User: The target is a bacterial regulatory protein.

Target sequence: MMISIGYRNYLLAERIVAIVSPETRPTRNLIAGAKERGMLVDATMGKKTKSVIVTNSNHVVLSANSADTIVHRIEMSGEKIRVDEEN

Starting nanobody, numbered sequentially along the chain: QVQLVETGGGLVQAGGSLRLSCAASGNISSIKAMGWFRQAPGKQRELVAAIVGGILLYYADSVKGRFTISRDNTKGSVYLQMNSLKPEDTAVYYCAASRSPYNPGEYDYWGRGTQVTVSS

Folding the sequences together gives this model.
């Protein structure tokens, strides 16, 4: 099942481990570690990062959509209710 | 240096399907994103679908739900399954590859293209 993370970028919901705020020191360390490993994927299209997505392949994905928006999309996918997209 | 070769194009009736394949050779371990672009006569080239970082999927709005991009994990080959084809899908389809996991639409390597023609 594909979940939108903005700008026509999608992740398979089963690959998402965690969605966290970009604004904390632990999250900044997570991003830096992923970048050093070559496993950082930037899906913001140059816009401000609003969420950081940890995946089960150790990739870290940056999104311009908020964590709440993405979580809402995941929750609503089981009810087949269309959700508004922020981008 | 990477070379990309597209196959699977051709003529198909509207509502039909085609599967495009892209074989990559050379330094394929350097490739972080692969995608399909298309260009119809007189139109700008547009990104149709891509896989970025082996995990992030992109689809243009015009093809979402009809086209599926996939990748062979062992060979770096990429495929485009095109279903429910429309005359508007008629174009030359190009495989492209990028050495960067960031997807701003910039790709380093390009195939020569394969023609897809959808008749009504």
């Amino acid at each position: 099942m594909m979940i939108s993370i903005g700008y026509r970028n999608y992740l398979l919901a089963e690959r998402i481990v965690a969605i966290v705020s970009p604004e904390t020191r632990p999250t900044r360390n997570l991003i830096a570690g992923a970048k050093e490993r070559g496993m950082l994927v930037d899906a913001t299209m140059g816009k401000k990062t609003k969420s950081v997505i940890v995946t089960n392949s150790n990739h870290v994905v940056l999104s311009a959509n908020s964590a709440d928006t993405i979580v809402h999309r995941i929750e609503m996918s089981g009810e087949k209710i269309r959700v508004d997209e922020e981008n | 240096q990477v070379q990309l070769v597209e196959t699977g194009g051709g003529l198909v009736q509207a509502g039909g399907s085609l599967r495009l394949s892209c074989a990559a050779s050379g330094n394929i371990s350097s490739i972080k994103a692969m995608g399909w672009f298309r260009q119809a006569p007189g139109k700008q080239r547009e990104l149709v679908a891509a896989i970025v970082g082996g995990i992030l999927l992109y689809y243009a709005d015009s093809v979402k739900g009809r086209f599926t991009i996939s990748r062979d994990n062992t060979k770096g080959s990429v495929y485009l399954q095109m279903n429910s084809l429309k005359p508007e899908d008629t174009a030359v389809y190009y495989c492209a590859a990028s050495r960067s996991p960031y997807n701003p639409g910039e790709y380093d390597y390009w195939g020569r293209g394969t023609q897809v023609t959808v008749s009504s």

Every effect on binding here is a model's judgement of a predicted structure, and neither structures nor outcomes are measured.

What does I55Y/Y102N do?

Expert: Computed binding goes down sharply. In the starting nanobody, Ile55 of CDR2 rests against the target's Leu11, Arg15, Thr55 and His59, while Tyr102 of CDR3 lies against target Asp42. The mutant has no reliable placement on the target. A bulky ring at 55 may not fit, or losing the ring at 102 may be costly, but the effects cannot be separated.

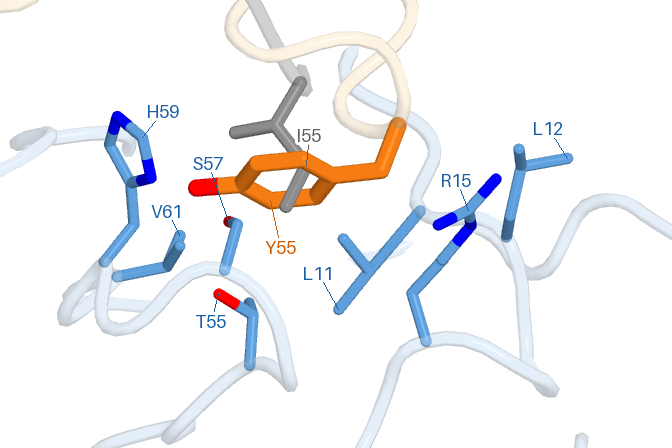
I55Y near target Leu11, Arg15, Thr55 and His59, with the old side chain gray, the new one orange and target residues blue. Here and below, any dashes link polar atoms that lie close in one sampled model; a bond that most other predictions lack is treated as absent in the text.

User: How about G53V?

Expert: Computed binding goes up. Gly53 in CDR2 offers only a backbone hydrogen bond to target His59. Valine exchanges that for side-chain contact with His59 and Val41, both on target strands. Covering this surface with a small hydrophobic group seems to outweigh the lost bond, even though binder Ile55 also leaves Leu11 and binder Leu56 leaves Val41. This mutant becomes the parent sequence.

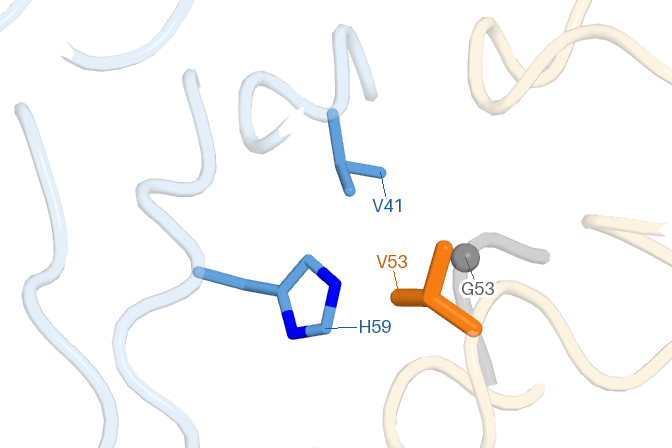
G53V with target Val41 and His59.

User: What happens with P104I?

Expert: It sends computed binding down. Pro104 in CDR3 sits against target Met45, whereas isoleucine only grazes Asn9. Binder Leu56 gains target Ala43, but Tyr102 loses Asp42 and Asn103 loses its hydrogen bond to Asn9. Removing the rigid proline may unsettle the loop in this background.

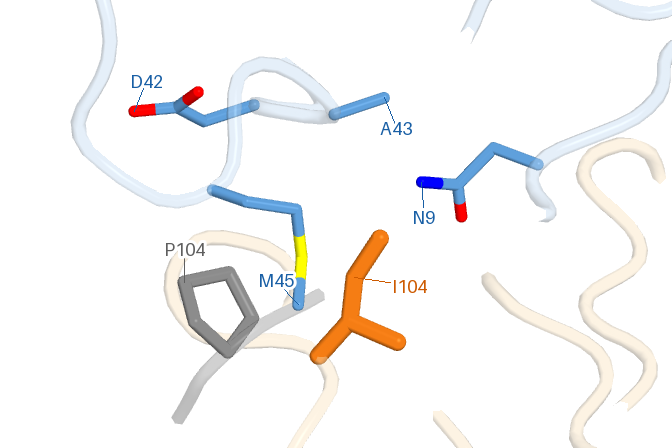
P104I with target Asn9, Asp42, Ala43 and Met45.

User: And the pair G54D/P104I?

Expert: Together they take computed binding up, and both enter the parent sequence. Position 54 in CDR2 stays peripheral: glycine skims target Arg15, and aspartate skims Leu12. Ile104 now meets Ala43 in place of proline's Met45. Binder Tyr102 gains contact with Leu40 and a backbone hydrogen bond with Asp42, while Asn103 loses its bond to Asn9.

Since P104I alone is unfavorable, Asp54 appears to make the difference, either by itself or in cooperation with Ile104. Its own faint contact does not explain how.

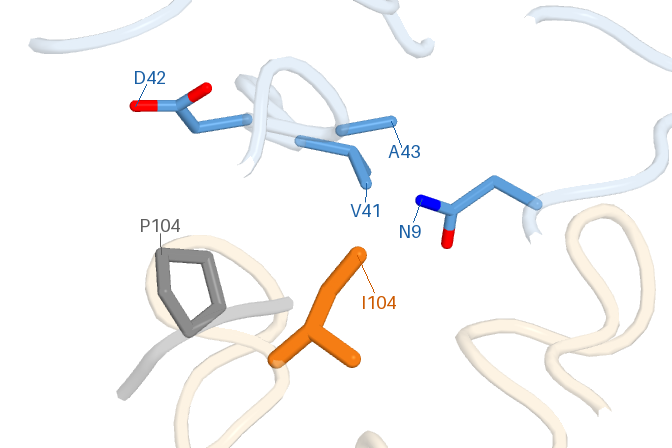
P104I with target Asn9, Val41, Asp42 and Ala43, the old binder laid onto the new pose.

User: What does L56M give?

Expert: Computed binding goes down. Leu56 in CDR2 nestles among the target's Ile5, Asn9, Leu11 and Ala43. Methionine exchanges Ile5 for Val41, and neighboring Ile55 gains a backbone hydrogen bond with target Leu12. The contacts look comparable, so any explanation is tentative, but a flexible, unbranched chain may fill this mostly hydrophobic patch less well.

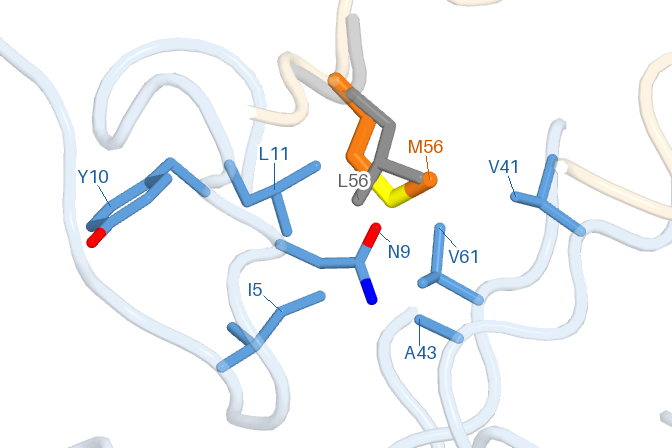
L56M among target Ile5, Asn9, Leu11, Val41 and Ala43.

User: What is the result of V52G?

Expert: Computed binding goes a long way down. Val52 in CDR2 makes a hydrophobic contact with target Val41, and with glycine the model cannot settle on a bound arrangement. Glycine removes that side chain and may also loosen the loop.

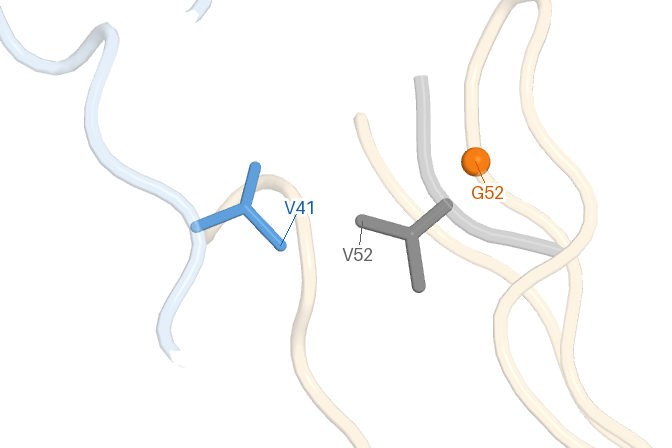
V52G near target Val41, the mutant laid onto the parent's pose.

User: How does Y59A fare?

Expert: It drives computed binding steeply down, leaving no dependable pose. Tyr59, at the end of CDR2, lies against target Met2 and Tyr10 and shares a backbone hydrogen bond with Arg8. Alanine could in principle keep that bond, so the loss probably comes from removing the aromatic ring.

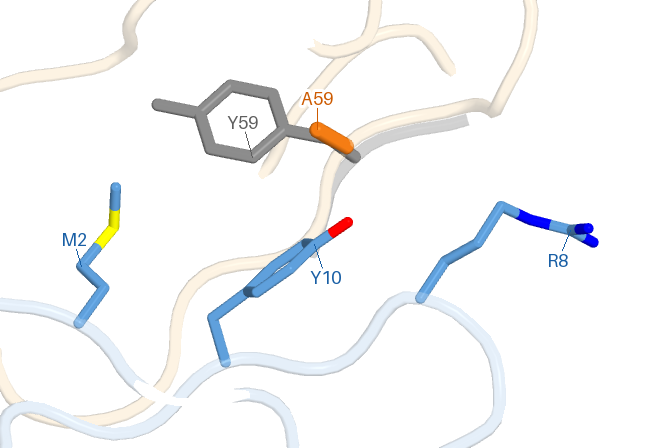
Y59A with target Met2, Arg8 and Tyr10.

User: What about D54L?

Expert: Computed binding goes down by a wide margin. Asp54 only brushes target Leu12, and leucine finds no consistent partner. Binder Tyr102 loses its packing against Asp42, although it gains a hydrogen bond to the target's Lys35 backbone and Tyr58 gains one to Arg8. These contacts hardly account for so large a drop. Aspartate may support the loop's shape or suit the charge of nearby target Arg15, while leucine leaves a greasy group exposed.

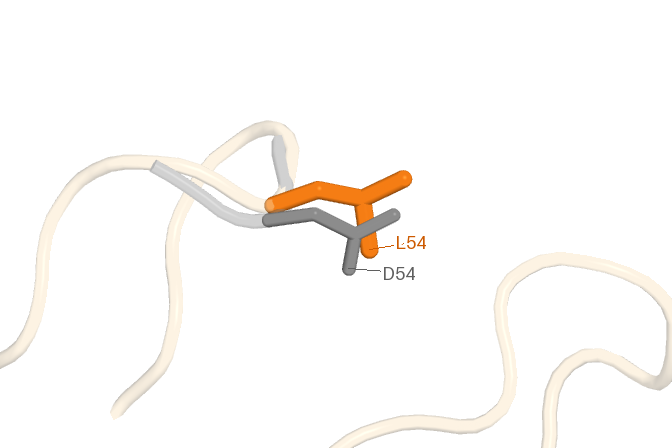
D54L, with no target residue close enough to be drawn.

User: What does I104L change?

Expert: Computed binding goes down. Isoleucine sits against target Ala43, while leucine makes only glancing contact with Asn9 and Met45. Binder Val52 also loses Val41, Ile55 loses Arg15, and Tyr102 loses its backbone bond with Asp42. The side chains are the same size, so their branching probably affects how the nanobody seats itself.

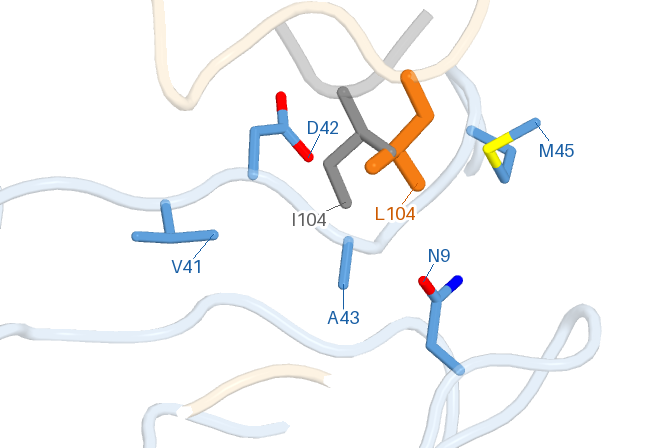
I104L with target Asn9, Asp42, Ala43 and Met45.

User: And L56I?

Expert: This replacement brings computed binding down. Isoleucine keeps target Asn9 and Leu11 but exchanges Ile5 and Ala43 for Val61. Binder Ile55 loses Thr55 and Tyr59 loses Met2, and the new contacts, a Tyr58 hydrogen bond to Arg8 and Ile104 against Val41, evidently do not compensate. Taken with methionine, this suggests that leucine's shape matters as well as its hydrophobicity.

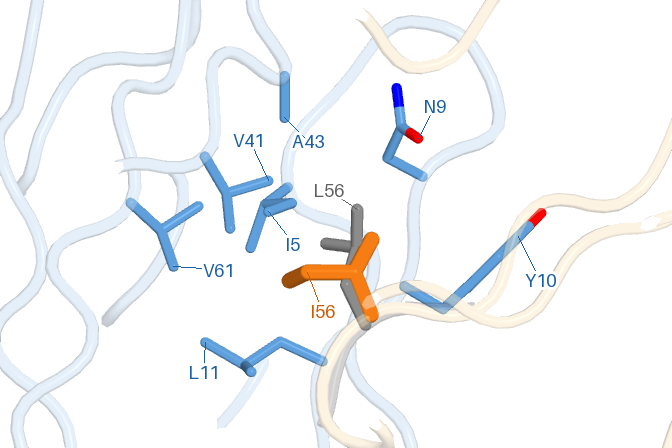
L56I among target Ile5, Asn9, Leu11, Ala43 and Val61.

User: What comes of Y58F?

Expert: Computed binding goes down. Either ring at this CDR2 position lies against target Arg8, and the only contact lost is between binder Leu56 and target Leu11, so the cause is unclear. Tyr58 hydrogen-bonds to Arg8 in some other mutants, which hints that its hydroxyl is useful, though the parent sequence does not show that bond.

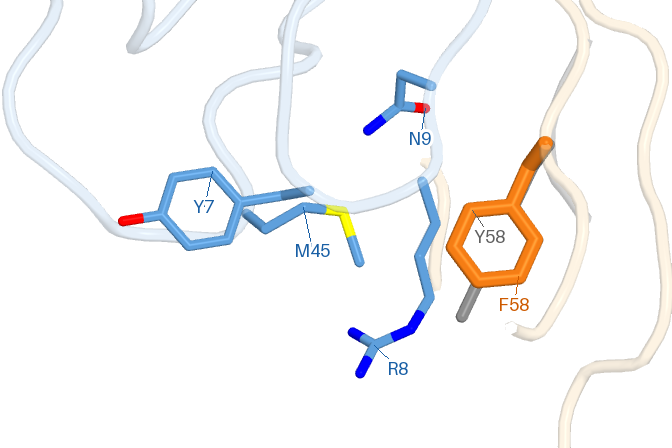
Y58F with target Tyr7, Arg8, Asn9 and Met45.

User: How does L56E turn out?

Expert: Computed binding goes far down, and no trustworthy complex emerges. Leucine's neighbors on the target, Ile5, Asn9, Leu11 and Ala43, offer no positive charge. Burying a carboxylate there would probably cost its hydration with little in return.

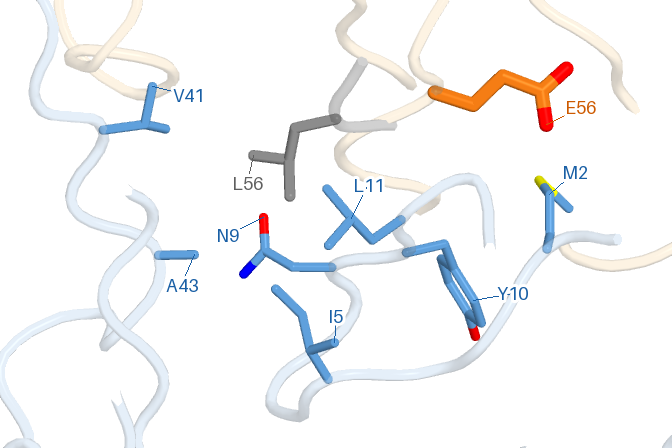
L56E near target Ile5, Asn9, Leu11 and Ala43, the mutant laid onto the parent's pose.

User: What about P101K?

Expert: With lysine, computed binding goes down. Pro101 in CDR3 lightly touches target Gly38, Leu40, Val41 and Asp42. Lysine lies against Gly38, hydrogen-bonds to its backbone and forms a backbone bond with Asp42, while binder Leu56 gains Val41. However, Tyr102 loses its own backbone bond with Asp42, and Ile55 loses target Thr55. Proline's hold on the loop may be worth more than the added contacts.

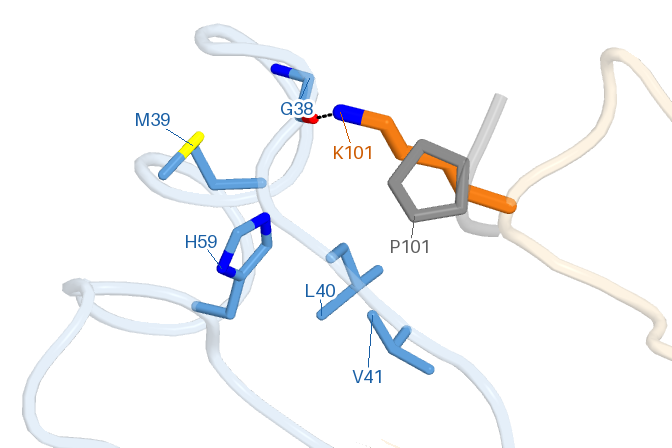
P101K with target Gly38, Leu40 and Val41.

User: What does V52W do?

Expert: Computed binding goes down heavily. Valine's contact with target Val41 disappears, tryptophan makes no lasting contact of its own, and binder Tyr102 loses its backbone bond with Asp42. With glycine also faring badly, the position seems to need a compact side chain that reaches Val41 without crowding the interface.

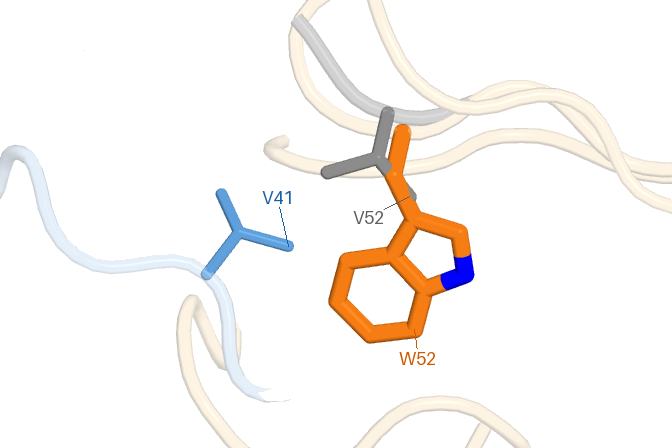
V52W with target Val41.

User: And N103R?

Expert: Computed binding goes up. Asn103 in CDR3 has no regular partner in the parent sequence, while arginine forms a salt bridge with target Asp42. Binder Tyr58 also gains a hydrogen bond to Arg8. The salt bridge is the likelier cause, since that hydrogen bond also appears with D54L and L56I. Arg103 joins the parent sequence.

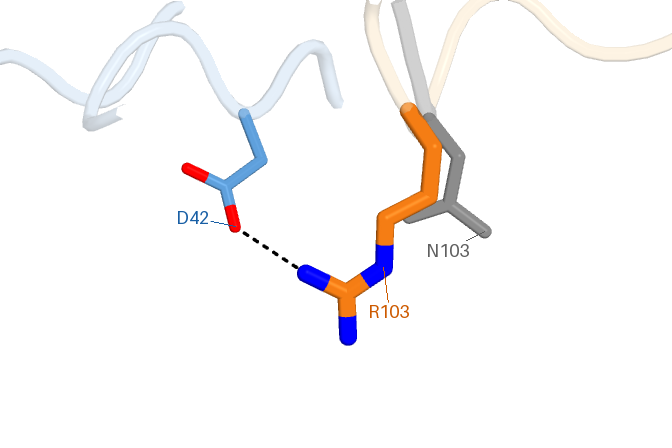
N103R with target Asp42.

User: What happens with L56Y/L57I?

Expert: Computed binding goes sharply down, and the nanobody's position becomes uncertain. In the current parent sequence, Leu56 contacts target Asn9 and Leu11, while its CDR2 neighbor Leu57 touches Met2 and pairs backbones with Tyr10. An oversized ring at 56 would fit that position's apparent selectivity, but the replacement at 57 could contribute too.

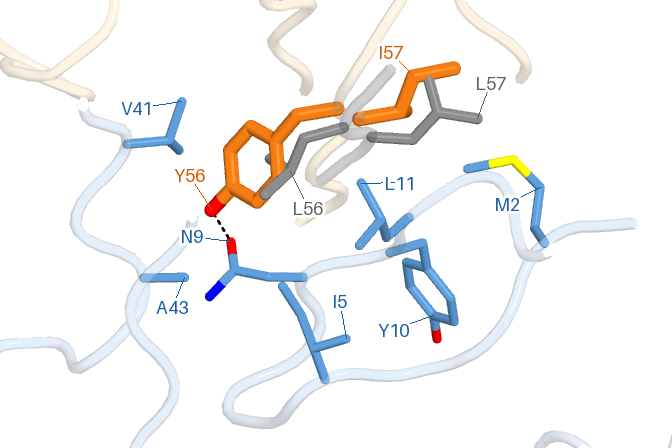
L56Y/L57I with target Met2, Asn9, Tyr10 and Leu11.

User: How about D54E/I104F?

Expert: It pushes computed binding far down, with no convincing bound pose. In the parent sequence, Asp54 now has a hydrogen bond to helical target Arg15 involving the backbone, and Ile104 rests against Met45. Glutamate keeps the charge but adds length, and phenylalanine adds bulk. Either or both could be responsible.

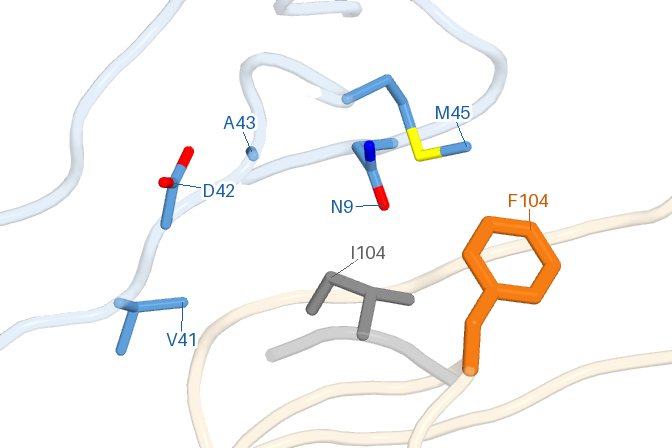
I104F with target Asn9, Asp42, Ala43 and Met45.

User: Which design is best overall?

Expert: The one carrying G53V/G54D/N103R/P104I. Its computed binding is far above that of the starting nanobody, and its interface is predicted with confidence.

Its sequence: QVQLVETGGGLVQAGGSLRLSCAASGNISSIKAMGWFRQAPGKQRELVAAIVVDILLYYADSVKGRFTISRDNTKGSVYLQMNSLKPEDTAVYYCAASRSPYRIGEYDYWGRGTQVTVSS

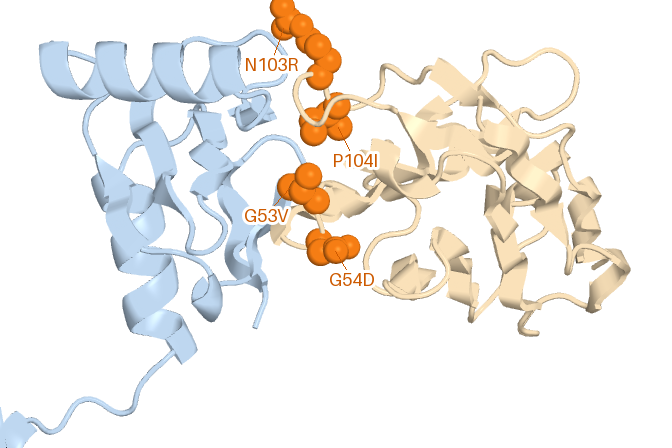
The whole final complex, with the target pale blue, the binder pale orange and the side chains that differ from the start as orange spheres.

User: What does this target want from a binder?

Expert: The predictions favor a CDR2 that runs along the target's Arg8 to Leu12 stretch, with backbone hydrogen bonds from binder Ile55 to Leu12, Leu57 to Tyr10 and Tyr59 to Arg8. Around these they favor closely fitted hydrophobic side chains: Val52 against target Val41, Val53 against His59, Ile55 against Arg15, Thr55 and His59, and leucine at 56 against Asn9 and Leu11. Binder Tyr59 supplies a ring for Met2 and Tyr10, Tyr58 is preferred to phenylalanine beside Arg8, and aspartate suits position 54. Framework Asp61 forms a salt bridge with Arg8 and Lys64 touches Tyr10, though neither is varied here.

In CDR3, the predictions favor Arg103 opposite target Asp42, supported by Pro101 and by Tyr102, which contacts Lys35, Leu40 and Asp42. Ile104, beside Met45, appears in an improved design only alongside Asp54.

They argue against glycine or tryptophan at 52, leucine at 54, a negative charge at 56 and loss of the ring at 59. Even conservative replacements at 56, 58 and 104 send computed binding down, so matching the general chemistry is not enough at those positions.